# A nanobody at the helical surface of a BMC domain protein

The target was a bacterial BMC domain protein, from a family known for forming microcompartment shells. Its site consisted mainly of one helix face, flanked by a strand and by the end of another helix with its adjoining loop.

Target sequence: MPLKTPMFKAPDLTIQPEAFAGLEVSGIPRGLVCLDALVKKAASRIVLANPVSPGKFLILIDGTVAEVEESLLEAERIAGDQLIDRFFLPFAHSQLEAGVFGLTNVKSDDSLGIVECATTCAGIRSCDAALKASEVQLLVIHLSAGIGGKCWYAFAGELYDVQASVLAATNAIDQGGKLLGSEIIPAPHPEFLESLGLG

Starting nanobody (VHH): QVQLQESGGGLVEAGGSLRLSCLGSGLTSSLKAMGWFRQAPGKEREFVASIHWSSGPTNYADSVKGRFTISRDNAKNTVYLQMSSLKPEDTAVYYCAGLLSSNRAVWGQGTQVTVSS

Predicted structure:
């Protein structure tokens, strides 16, 4: 499977929301109850609402900071003991939503940072932190599909920017035990990049 | 194996200056980069600045560019954050962090900076 293959149908990305949030629920029936409750609570936009591997339900929303926070809190209350993870990103980095839907059009021969996370929420949360810490370009973020509910992402930039961004990503998720690994590839080989559709 | 200790925090009036220090000890030869993060009450901990340990290039969050300067003294295993033109929104606990050769991070316990209006 090509690394940049779109995972989900993208929403209208011409809208630039104030906030981006989401949650993962272990039971699909409970996830659907969460979805209904959050749209009734506030006028957040549903960006994604899908079952994902390994049988959990992923909900992503955006909108104003106040609307998104209100919807997320209600969904968390309903999820209760079935809540796997959540994120709330006021003023998320502009590359993030496009990356989630496989719409980044960036190729690079710069150094790479690669981060793997236990949940999609941890992946999105830490990716935002990485993008905000330095002048790096998001190449790919992969949510859950075919990888057992994990998330991973890769970004490119000058080596010291990549180092700063890896540090920021680990800061965002390390204490929650959601960081599975991180790697830095300085100046990756052109054949490596070509074979993966990154260069 | 690497331990980080922050110092230099305190109370300062808006527009003032403060210098934070972070002393590394233990196996400090494994450090590739060091940085500062901060956490305001009720907020997530956020990136402030970083410096590449061997060559010196720096990165700054947009909110602090032009006001804060990160620097290092490799002989003393110390990183500094010079903060100028401080604003009430800079109030936070400031944490020193290090990126190890293993691409894992180590953290200090933090130092409080309070900027009064």
């Amino acid at each position: 499977m090509p690394l940049k293959t779109p995972m989900f149908k993208a929403p209208d990305l011409t809208i630039q929301p104030e906030a981006f949030a989401g949650l993962e629920v272990s039971g699909i029936p409970r996830g659907l109850v969460c979805l209904d409750a959050l749209v009734k609570k506030a006028a957040s936009r549903i960006v994604l609402a899908n079952p994902v591997s390994p049988g959990k339900f992923l909900i992503l929303i955006d909108g104003t900071v106040a609307e998104v926070e209100e919807s997320l809190l209600e969904a968390e209350r309903i999820a209760g003991d079935q809540l796997i993870d959540r994120f709330f990103l006021p003023f998320a980095h502009s590359q993030l939503e496009a990356g989630v839907f496989g719409l980044t059009n960036v190729k690079s021969d710069d150094s790479l940072g690669i981060v793997e996370c236990a949940t999609t929420c941890a992946g999105i949360r830490s990716c935002d932190a990485a993008l905000k810490a330095s002048e790096v370009q998001l190449l790919v973020i992969h949510l859950s599909a075919g990888i057992g509910g994990k998330c991973w992402y890769a970004f490119a930039g000058e080596l010291y920017d990549v180092q700063a961004s890896v540090l920021a990503a680990t800061n965002a998720i390390d204490q929650g035990g959601k960081l599975l690994g991180s790697e830095i590839i300085p100046a990756p080989h052109p054949e490596f990049l070509e074979s993966l559709g990154l260069g | 194996q690497v331990q980080l200790q922050e110092s230099g925090g305190g109370l300062v009036e808006a527009g003032g200056s403060l210098r934070l220090s972070c002393l590394g000890s233990g196996l400090t030869s494994s450090l590739k980069a060091m940085g500062w993060f901060r956490q305001a009450p009720g907020k997530e901990r956020e990136f402030v600045a970083s410096i590449h340990w061997s060559s010196g290039p720096t990165n700054y969050a947009d909110s602090v560019k032009g006001r804060f300067t990160i620097s290092r003294d490799n002989a003393k295993n110390t990183v500094y954050l010079q903060m100028s033109s401080l604003k009430p929104e800079d109030t936070a606990v400031y944490y020193c962090a290090g990126l190890l050769s293993s691409n894992r991070a180590v953290w200090g316990q933090g130092t409080q900076v309070t900027v009064s209006s």

All structures and outcomes described here were computed, and none was measured in an experiment. Numbering is sequential along each chain and follows no antibody scheme.

In the starting model, the binder's framework residues F37, R45 and W107 together covered target L167, A168 and N171, while binder F47 lay against target A133. The CDR2 loop met target Y160, Q163 and A164, and CDR3 reached from the helix to target S182 and I184. At each step, a script made substitutions in the parent, the best binder design up to that point.

## Step 1: S50T+H52N+A97K+L99A

Binder H52 rested on target Y160 and hydrogen-bonded to target Q163, which binder L99 also touched. Binder A97 met target L167, and binder S50 grazed target A164. With all four replaced, predicted binding went down sharply. The variant could not be placed reliably and was dropped. Lysine may have crowded the helix, but no substitution was isolated.

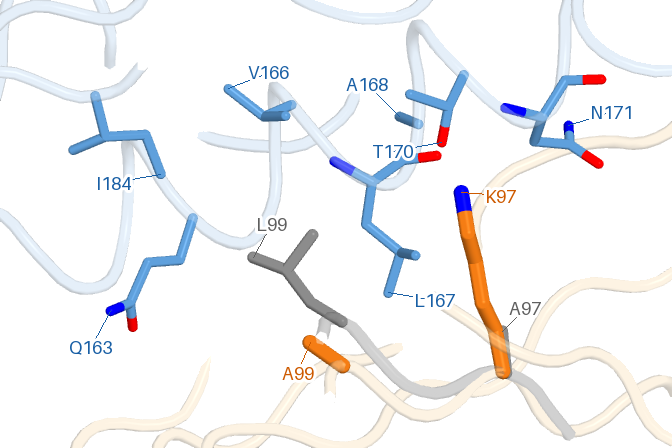
L99A and A97K overlaid on the parent's pose near target Q163 and L167, with old side chains gray, new ones orange and target residues blue. Dashes in these pictures mark polar contacts in a single prediction; a bond that most other predictions lack is treated as absent in the text.

## Step 2: T28I

Binder T28, in CDR1, had no stable contact with the target. When T28I was modeled, it appeared to leave binding about the same, and the parent stayed. Isoleucine made no lasting contact either, which probably explained the indifference.

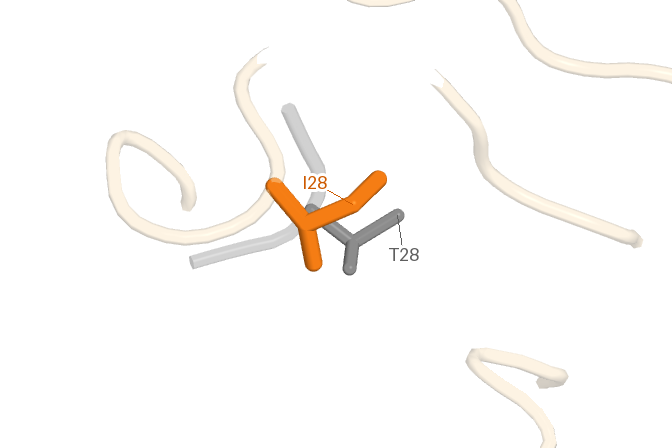
T28I, with no target residue near enough to be drawn.

## Step 3: H52L

This substitution replaced only the CDR2 histidine that touched target Y160 and hydrogen-bonded to target Q163. Applied to the parent, H52L was predicted to disfavor binding strongly and was discarded. No dependable pose emerged. Leucine can lie against an aromatic ring, but its side chain cannot hydrogen-bond, so the likely cost was the polar link to target Q163.

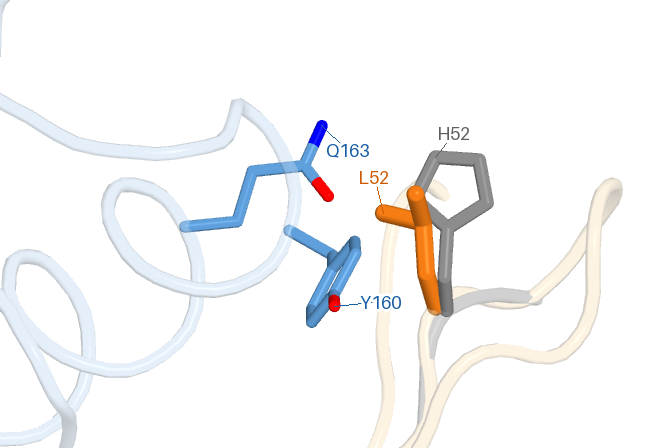
H52L overlaid on the parent's pose beside target Y160 and Q163.

## Step 4: S50K+N59G+N103G+A105G

Binder N59 touched target A164, as binder S50 did faintly. Binder N103 made a backbone hydrogen bond to target S182 and met target I184, while binder A105 skimmed target L167 and T170. Computed binding fell steeply with these substitutions, and the parent stood. The model settled on no clear arrangement. The glycines may have removed useful surface, or the lysine may have lacked room.

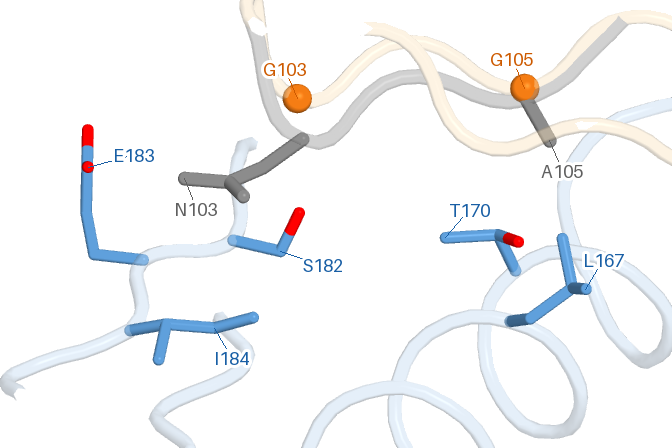
N103G and A105G overlaid on the parent's pose near target L167, T170, S182 and I184.

## Step 5: W53R+P57G+A97G+R104Q

Binder P57 lay against target Y160 and binder A97 against target L167, whereas binder W53 and R104 had no regular partners. As modeled, the combination appeared to enhance binding greatly, and it became the parent.

Both glycines only brushed those target residues, and binder R53 and Q104 held no stable contact. Elsewhere, binder A105 gained contact with target T170, and binder W107 with target L167. Smaller residues may have let the nanobody settle closer to the helix, though no single substitution could be credited.

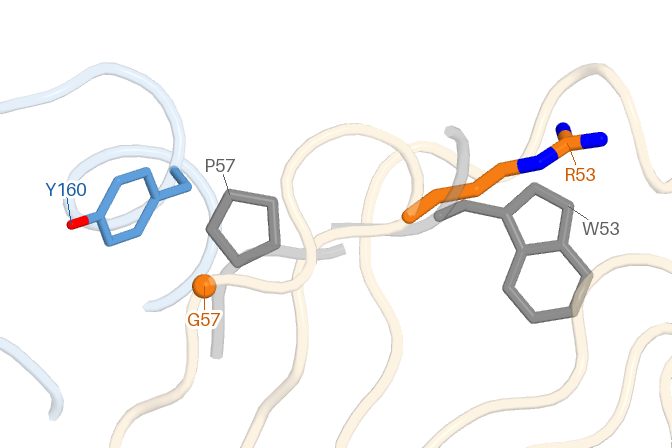
P57G and W53R, shown with target Y160.

## Step 6: N59D

In the new parent, binder N59 touched target S134 and hydrogen-bonded to target D161. N59D strongly disfavored binding in the prediction and was rejected. The aspartate contacted target S134, Y160 and A164, but brought its negative charge close to target D161. Since the two side chains are nearly the same shape, trading a hydrogen bond for repulsion was the probable cause.

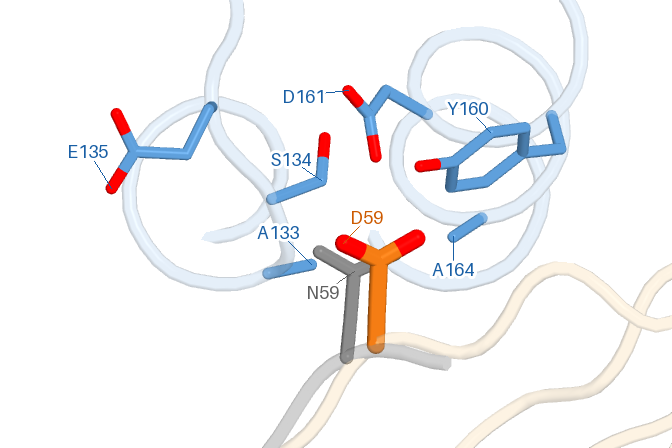
N59D among target S134, Y160, D161 and A164.

## Step 7: K32D+S55Y+G57Y+G98F

Binder K32 leaned on target Q163. Binder S55 and G57 lightly touched target Y160, and binder G98 grazed target L167. Expected binding dropped greatly with this set, so the parent was kept. The pose was uncertain. Placing aromatic rings at three small positions could have obstructed the fit, although the charge reversal might also have mattered.

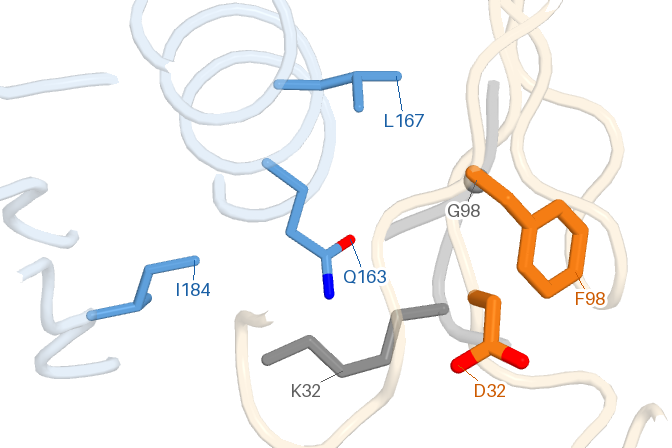
K32D and G98F with target Q163, L167 and I184.

## Step 8: T28I

The CDR1 substitution recurred on the current parent, where binder T28 still lacked a consistent target partner. The modeled change appeared to leave binding essentially unaffected and was not retained. Isoleucine again found no stable contact, suggesting that this position lay outside the interface.

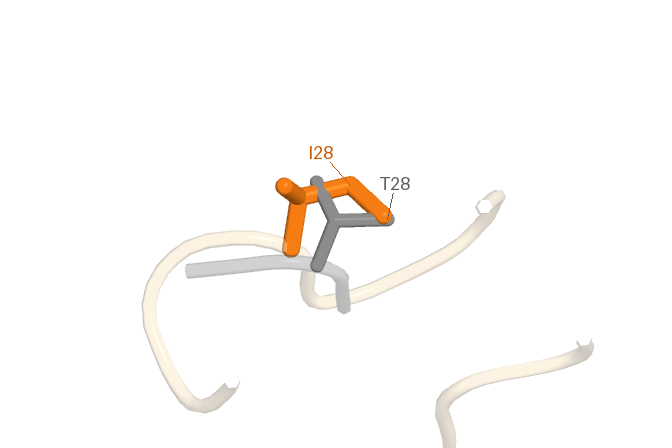
T28I, with no target residue within drawing range.

## Step 9: H52N+S55K+G57P+G97A

Binder H52 engaged target Y160 and Q163, binder S55 and G57 skimmed target Y160, and binder G97 brushed target L167. Applied to the parent, this set, which restored the starting proline and alanine, was predicted to disfavor binding and was set aside.

Binder N52 kept target Y160 but lost the hydrogen bond, and binder K55 had no lasting partner. The restored residues regained their old contacts, while binder W107 lost target L167. This fitted the idea that the glycines allowed closer seating, but the missing hydrogen bond offered another explanation.

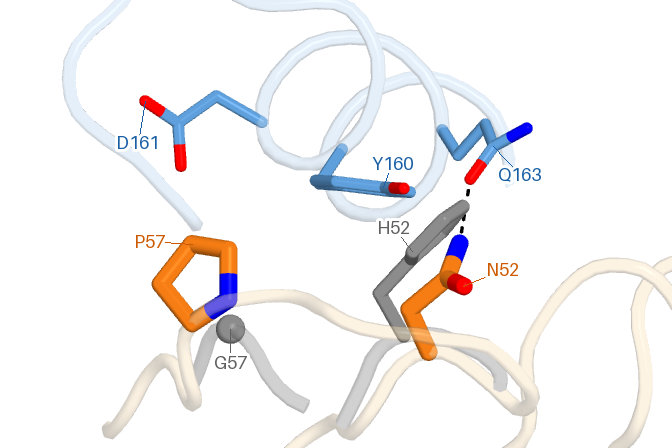
H52N and G57P near target Y160, D161 and Q163.

## Step 10: L99I

Binder L99, in CDR3, nestled against target Q163, V166 and L167. With L99I, predicted binding went down markedly, and leucine stayed. The variant had no trustworthy placement. Isoleucine is similarly hydrophobic but branches nearer the backbone, so shape seemed to matter here.

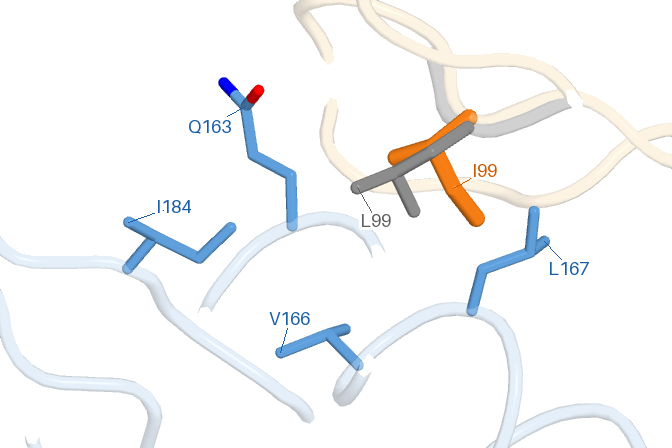
L99I overlaid on the parent's pose against target Q163, V166 and L167.

## Step 11: H52Y

Tyrosine replaced the binder histidine that bridged target Y160 and Q163. In the model, H52Y appeared to impair binding severely, and it was abandoned. Its contacts could not be assigned reliably. The longer side chain may have crowded the site and carried its hydroxyl past target Q163.

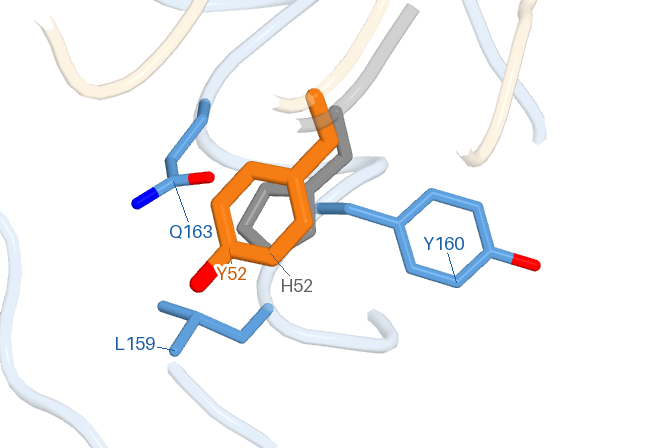
H52Y beside target L159, Y160 and Q163.

## Step 12: G57D

Binder G57 made only glancing contact with target Y160. On this parent, G57D was computed to disfavor binding heavily and was not adopted. The aspartate found no steady partner. Binder S55 came to rest on target Y160, while binder N59 lost its hydrogen bond to target D161. Losing glycine's flexibility, or adding negative charge, may have shifted CDR2.

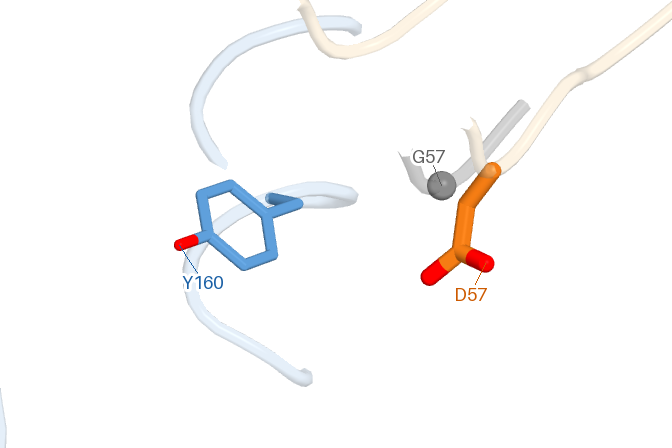
G57D, shown with target Y160.

## Step 13: A33N+N59Y+G97S+L99N

Binder A33 grazed target Q163 and binder G97 grazed target L167. Binder N59 engaged target S134 and D161, and binder L99 covered target Q163, V166 and L167. Predicted binding fell far with these substitutions, leaving the parent in place. No convincing pose was found. Loss of the asparagine's hydrogen bond or the leucine's nonpolar surface could each have contributed.

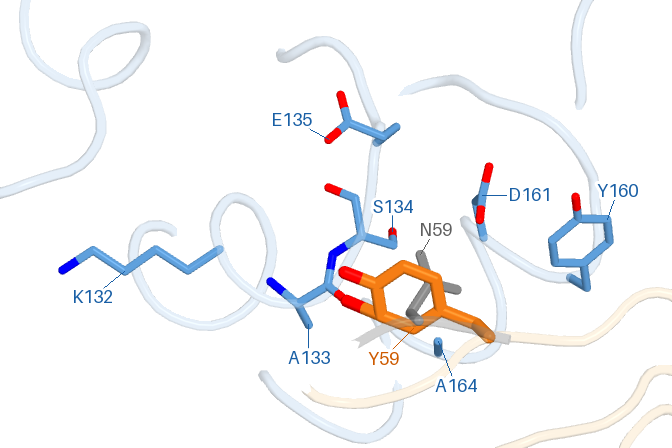
N59Y near target S134, Y160, D161 and A164.

## Step 14: H52S+S55P+G57L+L99M

Binder H52 contacted target Y160 and Q163, with binder S55 and G57 at the fringe of target Y160. Binder L99 lay on target Q163, V166 and L167. Modeled together, the substitutions appeared to impair binding greatly, and the set was dropped. The binding geometry remained unresolved. A stiffer CDR2 or a poorly fitting methionine was plausible, but the effects could not be separated.

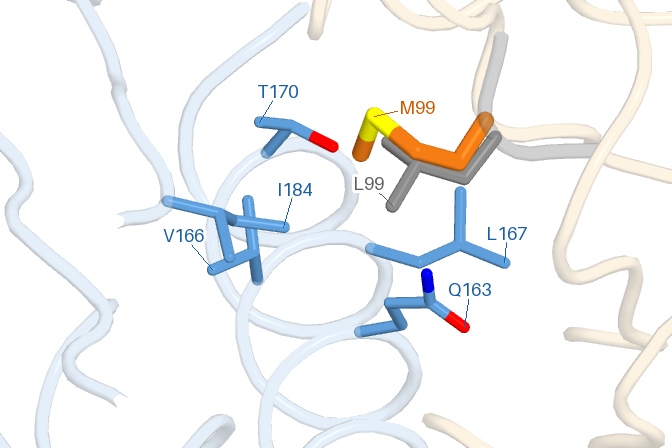
L99M with target Q163, V166, L167, T170 and I184.

## Step 15: K32N

Binder K32, in CDR1, rested against target Q163. Applied to the parent, K32N was predicted to favor binding and was carried forward. The shorter, neutral asparagine hardly reached target Q163, so the contacts did not explain the gain.

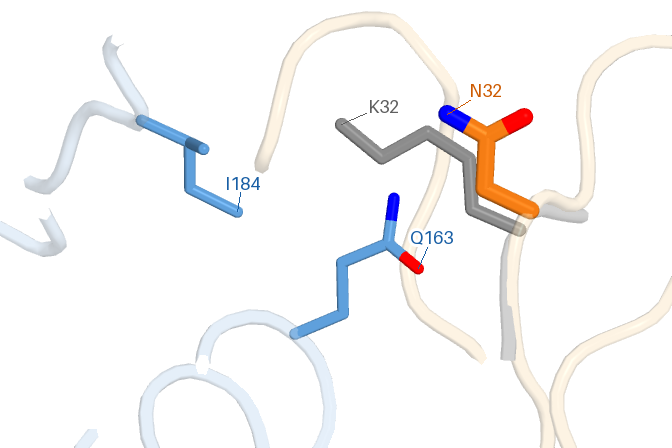
K32N near target Q163 and I184.

## Step 16: T58K

Binder T58, in CDR2, just reached target Y160. With T58K, computed binding went down, and threonine was retained. Lysine made no persistent contact. Losing so faint a touch did not clearly account for the decline.

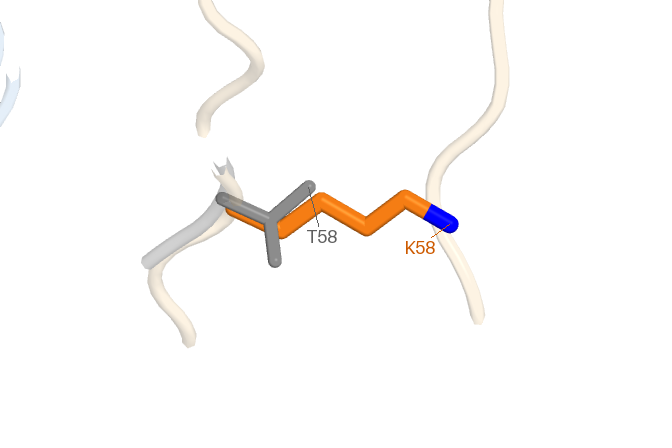
T58K, with no target residue close enough to appear.

## Step 17: L99W

In this parent, binder L99 contacted target Q163 and V166. The modeled L99W substitution appeared to weaken binding drastically and was rejected. The variant could not be positioned with confidence. Tryptophan was probably too large for a space that seemed to select for leucine's shape.

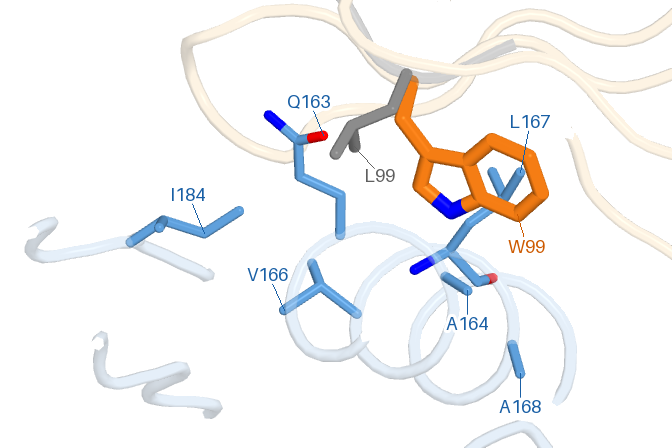
L99W overlaid on the parent's pose near target Q163, V166, L167 and I184.

## Step 18: H52S

Binder H52 still lay against target Y160 and hydrogen-bonded to target Q163. Applied alone, H52S favored predicted binding and was kept. Serine preserved both interactions, while binder A33 closed onto target Q163 and binder S50 onto target A164. A smaller side chain that kept the hydrogen bond probably let its neighbors approach. This suggested that the loss in step 14 arose from the accompanying substitutions, although that parent also lacked K32N.

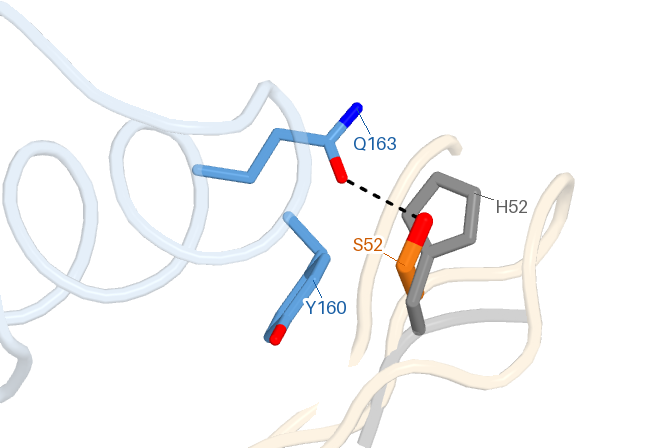
H52S beside target Y160 and Q163.

## The resulting design: K32N+H52S+W53R+P57G+A97G+R104Q

The best design combined the substitutions of steps 5, 15 and 18. It was predicted to bind far better than the starting nanobody, and its interface was modeled with confidence.

Final sequence: QVQLQESGGGLVEAGGSLRLSCLGSGLTSSLNAMGWFRQAPGKEREFVASISRSSGGTNYADSVKGRFTISRDNAKNTVYLQMSSLKPEDTAVYYCGGLLSSNQAVWGQGTQVTVSS

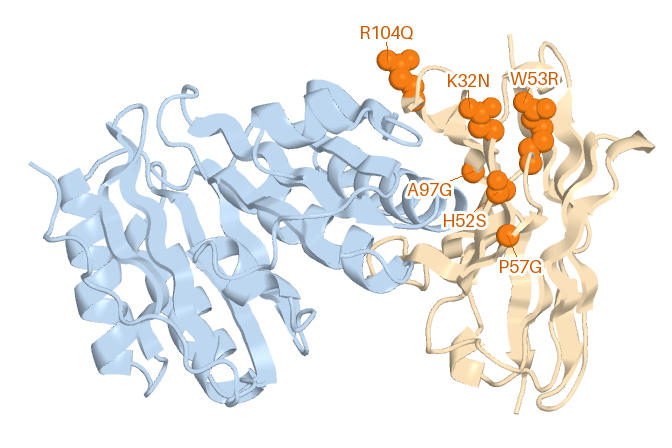
The whole final complex, with the target pale blue, the binder pale orange and side chains that differ from the start as orange spheres.

## What this target wanted from a binder

The predictions favored a close fit along the target helix. Aromatic binder residues F37, F47 and W107 together covered target A133, L167, A168 and N171, and binder R45 hydrogen-bonded to target N171. Binder N103 hydrogen-bonded to target S182 and E183 on the strand, and binder A105 met target T170. None of these positions was varied alone, so their roles were inferred from contacts.

Single substitutions gave firmer guidance. The models preferred a small hydrogen-bonding serine at binder position 52, facing target Y160 and Q163, and a neutral asparagine at binder position 59, facing target D161. They also favored leucine at binder position 99 and asparagine over lysine at position 32. Glycines at binder positions 57 and 97 belonged to the favored design, although their benefit was seen only in combination.

The predictions argued against leucine or tyrosine at binder position 52, aspartate at 57 or 59, lysine at 58, and isoleucine or tryptophan at 99. Overall, they favored compact side chains that preserved the hydrogen bonds to target Q163 and D161 and appeared to leave the framework room to lie against the helix.